The target is a bacterial DUF1659 domain-containing protein.

Target sequence: MAVTKVPGNSILRLVLHVGDSGSGSPILRNRSLTNVKSAASDQDIFDVATALADLQDYPLNGVTRVDNAALIQA

Starting nanobody, numbered sequentially along the chain: EVQVVESGGGLVQPGGSLRLSCAASGFTFGSRVNLIGWYRQAPGNQHERVAIILSTGTTYYPDSVKGRFTISRDNAKNTGYLQMNSLKSEDTAVYYCATVYWESPEQFIMYWGQGTQVTVSS

Predicted complex (target, then binder):
Amino acid sequence: MAVTKVPGNSILRLVLHVGDSGSGSPILRNRSLTNVKSAASDQDIFDVATALADLQDYPLNGVTRVDNAALIQA
Amino acid sequence: EVQVVESGGGLVQPGGSLRLSCAASGFTFGSRVNLIGWYRQAPGNQHERVAIILSTGTTYYPDSVKGRFTISRDNAKNTGYLQMNSLKSEDTAVYYCATVYWESPEQFIMYWGQGTQVTVSS
């Protein structure tokens, strides 16, 4: 029986720049959006992240997409 | 528990109009929907973002629908609307409403409806 990959829901992670350390290194914080459809395009995910970032004052430092999948043997 | 229900889909001729509704409910007292989005999927295609509206009223549209579609929301009822004008056959798809709900200080969760069919055919 072949092993198949069954995609699960994805997570969108916003990386926010919330300050600088005493040495000048950036301080980063994550905020997550869960239950994102795995079929969503990277562009649509980035657009949602940008829109959510507009609800708060910290600059958006980055966007990470985390995809999940199960491996099953039929 | 949060529920998202779409309505207003149907069959329409090219050049026609439809208005879709998206109602989110089941929130705890004082909860608010931070973002309402409309997405669509035609057979064989990826989800496509059609419109986003934030709790602030700010809206985003892709070029494919800009000028033809208008998203709005009633913040008191956590309900969103998508007015679709000048419909084209290319707009035929299942339209999904998604809402973004604040779940905890560090986490949002997206809730999706089951979808409503829009068919543009002469």

Nothing here is measured: every structure and every effect on binding is a model's prediction.

## Step 1: V100->W and F108->V

Both mutations lie in the binder's CDR3. V100 rests against target L33 and L52, while F108 contacts target R31 and L33 and pairs its backbone with S32 and T34.

Predicted affinity for this variant goes down, so the starting design remains the parent. The model cannot place the variant reliably. Moving the large ring from position 108 to 100 may spoil the fit around target L33.

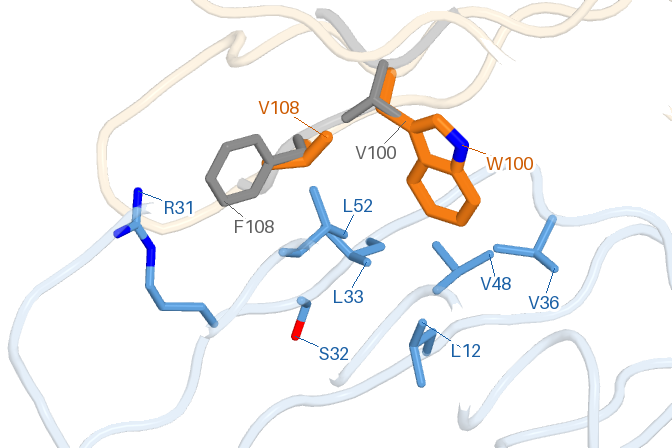
F108->V and V100->W near target R31, L33 and L52, with old side chains gray, new ones orange and target residues blue. The close-ups each come from a single predicted structure, whose polar contacts are dashed; the description keeps to bonds found in a majority of the models.

## Step 2: Y60->N

Y60, in CDR2, lies against A51 of the target helix and hydrogen-bonds to D54.

Y60->N leaves predicted affinity about as it is, and the parent stays. Asparagine makes no lasting contact with the target, which suggests that the tyrosine's contacts contribute little.

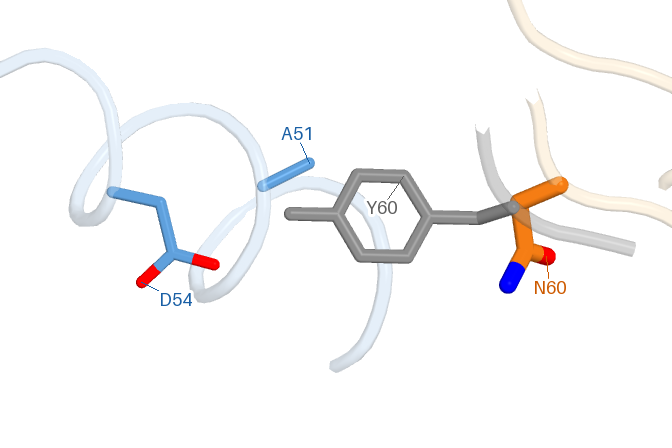
Y60->N beside target A51 and D54.

## Step 3: L54->G and I109->L

L54 in CDR2 covers target A51 and L55, while I109 in CDR3 only grazes target L33, T34 and N35.

If these mutations are introduced, binding is expected to weaken, so neither is kept. No dependable bound structure emerges. Glycine removes a hydrophobic side chain and loosens the backbone, a plausible cause, though I109->L may contribute.

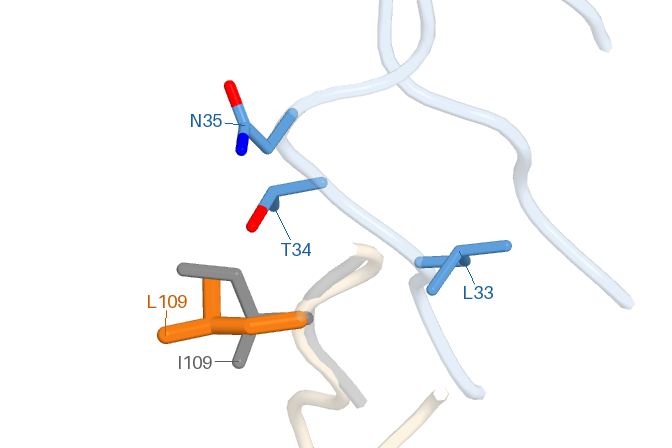
I109->L beside target L33, T34 and N35.

## Step 4: P105->Y and F108->W

In CDR3, the backbone of P105 hydrogen-bonds to target R31, and the F108 ring lies against target R31 and L33.

As a result of these mutations, predicted affinity increases, and the variant becomes the parent. W108 keeps the old contacts, reaches target L14 and L52, and adds a backbone hydrogen bond to T34. Y105 loses its hydrogen bond and only brushes target R31. The larger indole probably buries more hydrophobic surface, but the two effects cannot be separated.

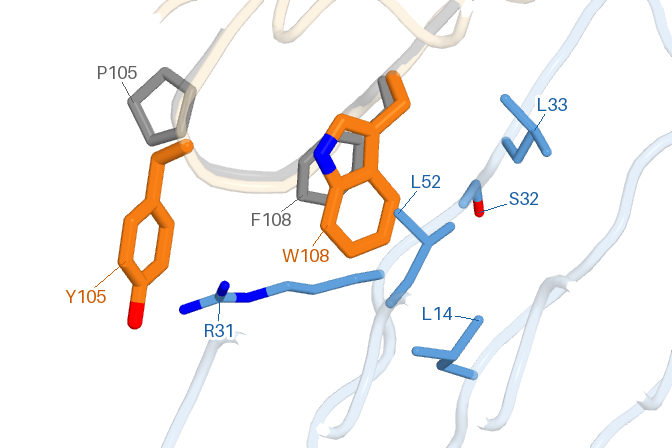
F108->W and P105->Y with target L14, R31, S32, L33 and L52.

## Step 5: I109->V

In the new parent, I109 leans on target N35.

Predicted affinity for the I109->V variant stays about the same, and isoleucine is retained. The shorter valine only skims target L33, T34 and N35, so the lost packing seems to matter little.

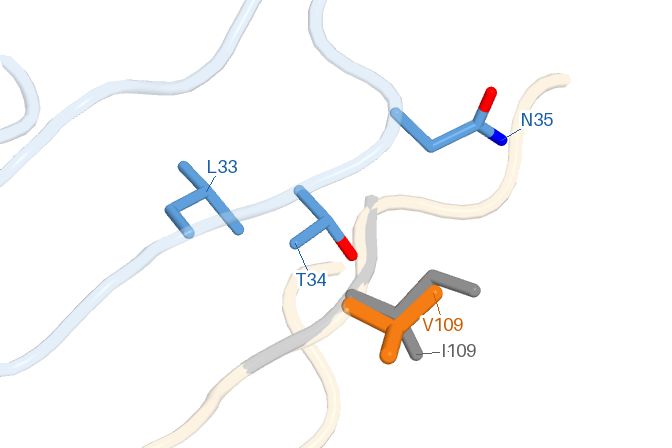
I109->V beside target L33, T34 and N35.

## Step 6: I36->V and Y105->R

I36 in CDR1 has no consistent contact with the target, and Y105 lightly touches target R31.

The pair improves predicted affinity, and both mutations pass into the parent. V36 still makes no lasting contact, while R105 regains the backbone hydrogen bond to target R31. That bond may help, but so might a subtle effect of V36 within the nanobody. Two arginines do not attract by charge, so a salt bridge between them is not the explanation.

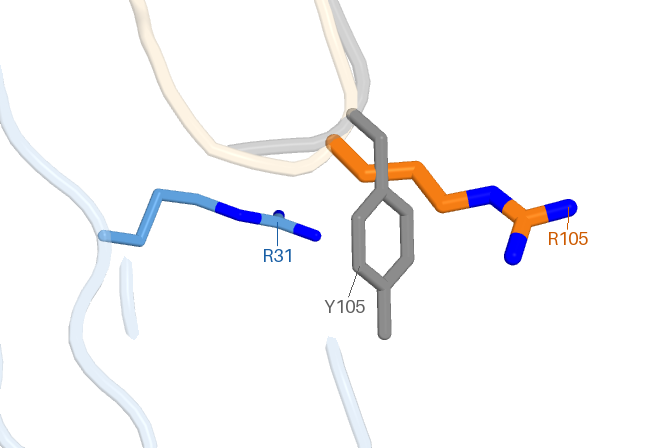
Y105->R beside target R31.

## Step 7: L35->D and M110->I

L35 in CDR1 touches target L52. M110 in CDR3 lies against target L33, N35 and V36, with backbone hydrogen bonds to T34 and N35.

If both are mutated this way, binding is predicted to weaken sharply, and the parent stands. The variant's placement is uncertain. Burying aspartate beside a leucine would be costly, and a beta-branched isoleucine may fit poorly where flexible methionine sits.

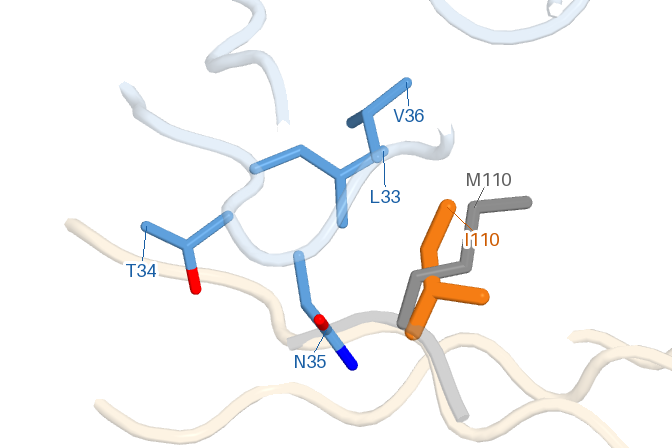
M110->I with target L33, T34, N35 and V36.

## Step 8: I109->V

This mutation returns in the current parent, where I109 only grazes target L33, T34 and N35.

With I109->V, predicted affinity holds, and the parent is unchanged. Valine makes the same glancing contacts, again suggesting a minor role for this side chain.

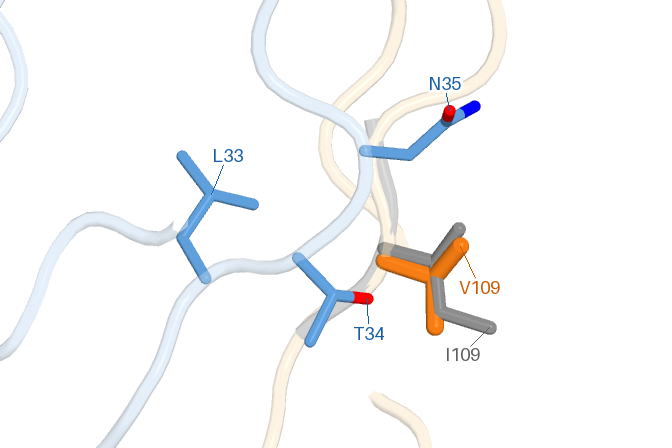
I109->V near target L33, T34 and N35.

## Step 9: T58->Y and W108->F

T58 in CDR2 has no stable target contact, whereas W108 nestles among target L14, R31, L33 and L52.

Predicted affinity for this variant drops steeply, and it is set aside. The model settles on no clear binding position. A smaller ring at 108 probably gives up hydrophobic contact, although the added bulk at 58 could also interfere.

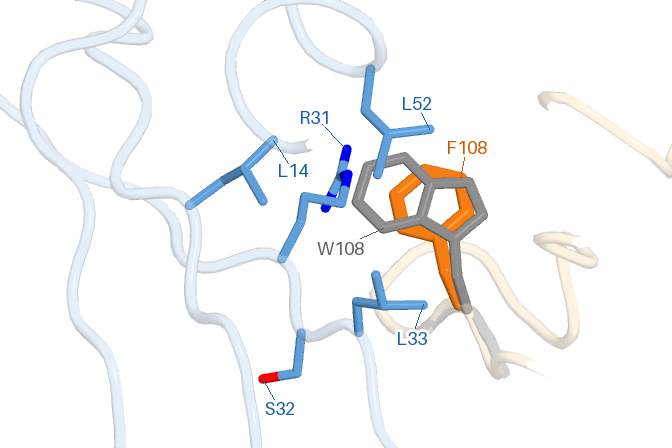
W108->F with target L14, R31, S32, L33 and L52.

## Step 10: N34->Y and E106->H

N34 in CDR1 touches target L55, and E106 in CDR3 pairs its backbone with target S32.

These mutations greatly weaken predicted affinity and are not kept. Y34 and H106 preserve those same interactions, so the contacts do not explain the loss. Removing a negative charge near target R31 is one possible cause.

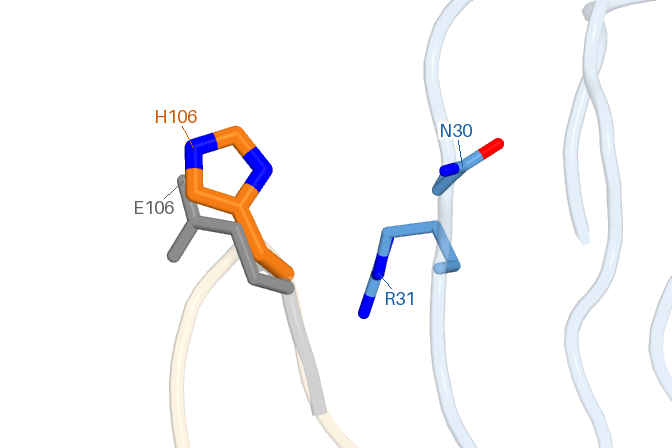
E106->H near target N30 and R31.

## Step 11: N34->W and Y60->T

Both positions face the target helix: N34 meets L55, and Y60 meets A51 and D54.

If this pair is introduced, modelled binding stays about the same, and so does the parent. W34 spreads over target L52, L55 and Q56, but T60 loses steady contact, and binder R49 no longer packs against target D47. Gains and losses may cancel, or all may be small.

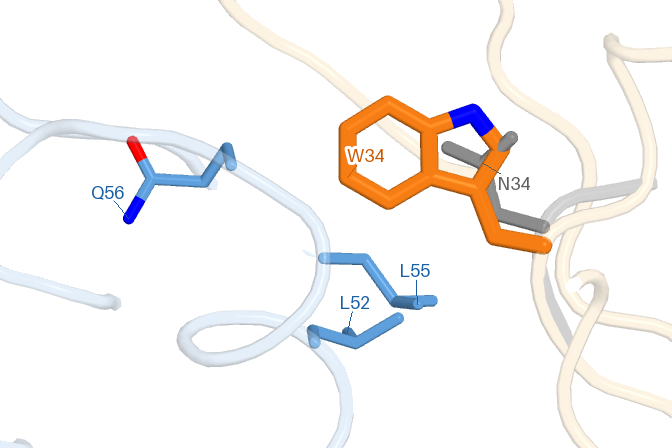
N34->W with target L52, L55 and Q56.

## Step 12: W108->F and M110->L

W108 and M110 both press against target L33 and form backbone hydrogen bonds with its strand.

As a result of these mutations, predicted affinity decreases sharply, and the parent is retained. There is no trustworthy bound structure to inspect. Both replacements are hydrophobic, so the likely lesson is that size and shape matter here too.

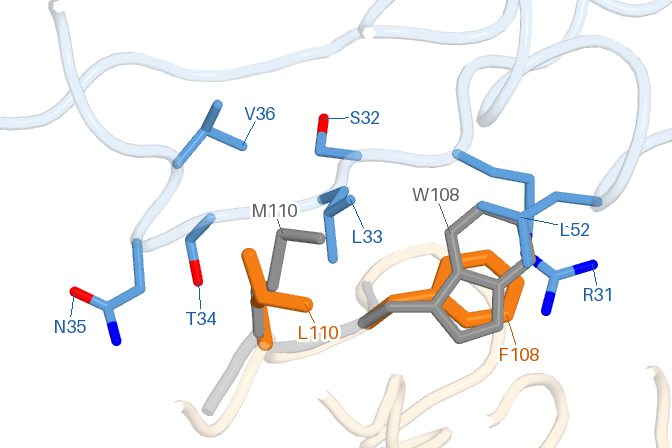
W108->F and M110->L along target R31 to V36, with L52.

## Step 13: N34->F and Q107->L

N34 contacts target L55, and Q107 in CDR3 rests on target T34.

Predicted affinity for the variant falls a long way, and neither mutation is kept. F34 still touches target L55, while L107 shifts to target S32. Since a large ring at 34 is tolerated in step 11, losing the polar glutamine is a reasonable suspect, though it is never tested alone.

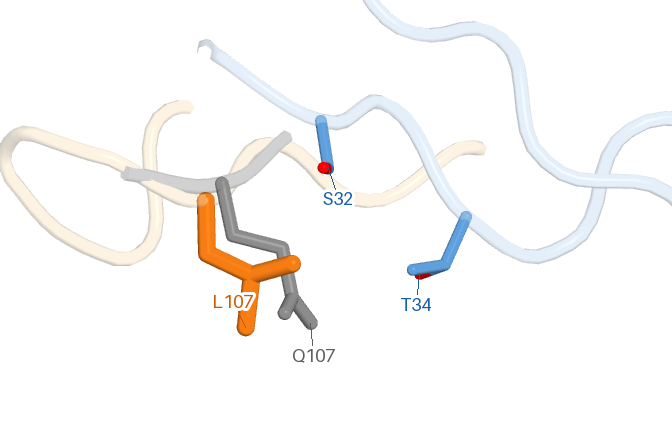
Q107->L beside target S32 and T34.

## Step 14: L35->R and S55->T

L35 sits against target L52, and binder S55, in CDR2, just reaches target L55.

The pair severely weakens predicted affinity, so the parent stays. The variant cannot be positioned with confidence. As in step 7, a charge replaces leucine at a hydrophobic contact, a likely problem, although each case includes a second mutation.

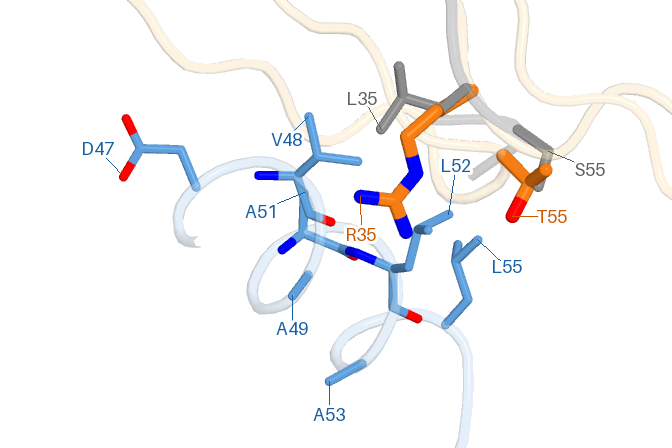
L35->R and S55->T, laid onto the parent's pose, near target V48, A51, L52 and L55.

## Step 15: Y60->F

This mutation removes the hydroxyl from Y60, which contacts target A51 and hydrogen-bonds to D54.

If Y60->F is introduced, binding is expected to stay about the same, and tyrosine remains in the parent. F60 keeps the contact with target A51 but loses the hydrogen bond, which again appears dispensable.

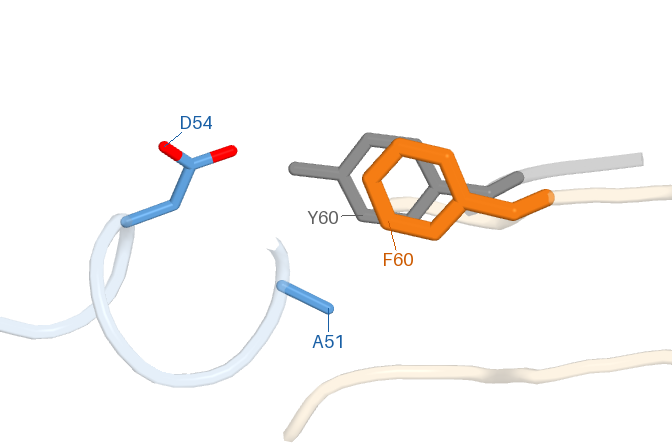
Y60->F beside target A51 and D54.

## Step 16: S55->I

The small, polar binder S55 makes only marginal contact with target L55.

As a result of S55->I, predicted affinity increases, and the mutation is kept. I55 now packs against that leucine. This single change earns the credit, probably by covering hydrophobic surface on the helix.

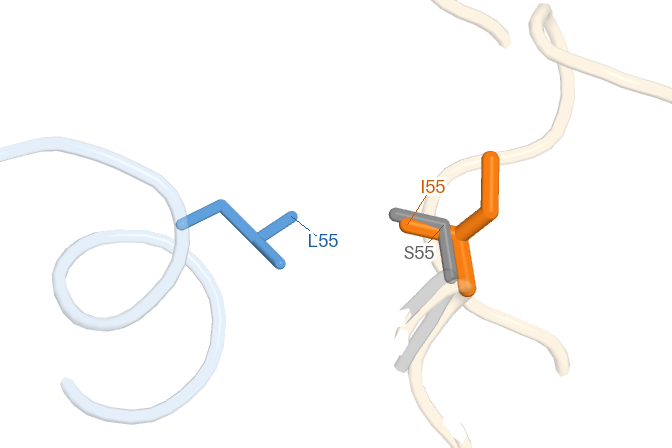
S55->I beside target L55.

## What the predictions favor

The best design carries I36->V, S55->I, P105->R and F108->W. Its predicted binding is far better than that of the starting design, with moderate confidence in the modelled interface.

Final sequence: EVQVVESGGGLVQPGGSLRLSCAASGFTFGSRVNLVGWYRQAPGNQHERVAIILITGTTYYPDSVKGRFTISRDNAKNTGYLQMNSLKSEDTAVYYCATVYWESREQWIMYWGQGTQVTVSS

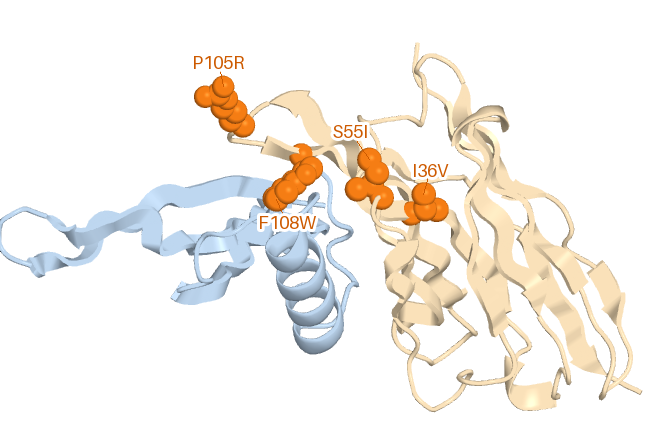
The final complex, with the target pale blue, the binder pale orange and side chains that differ from the start as orange spheres.

The predictions favor a CDR3 whose backbone pairs with target S32 and T34 through binder positions 106, 108 and 110. The best variants have a large tryptophan at 108, a flexible methionine at 110 and a small valine at 100 around target L33, alongside polar R105, E106 and Q107. These preferences all come from paired mutations.

Against the target helix, the predictions favor aliphatic side chains: binder L35, L54 and I55 cover target A51, L52 and L55. In the binder's framework, R49 forms a salt bridge with target D47 and W112 contacts target N35 and K37, though neither is tested. Binder positions 60 and 109 tolerate the single mutations tried.

The changes to avoid, as far as paired mutations can show, are a charge at binder position 35, glycine at 54, a smaller side chain at 108, branched replacements for M110, and the loss of E106 or Q107.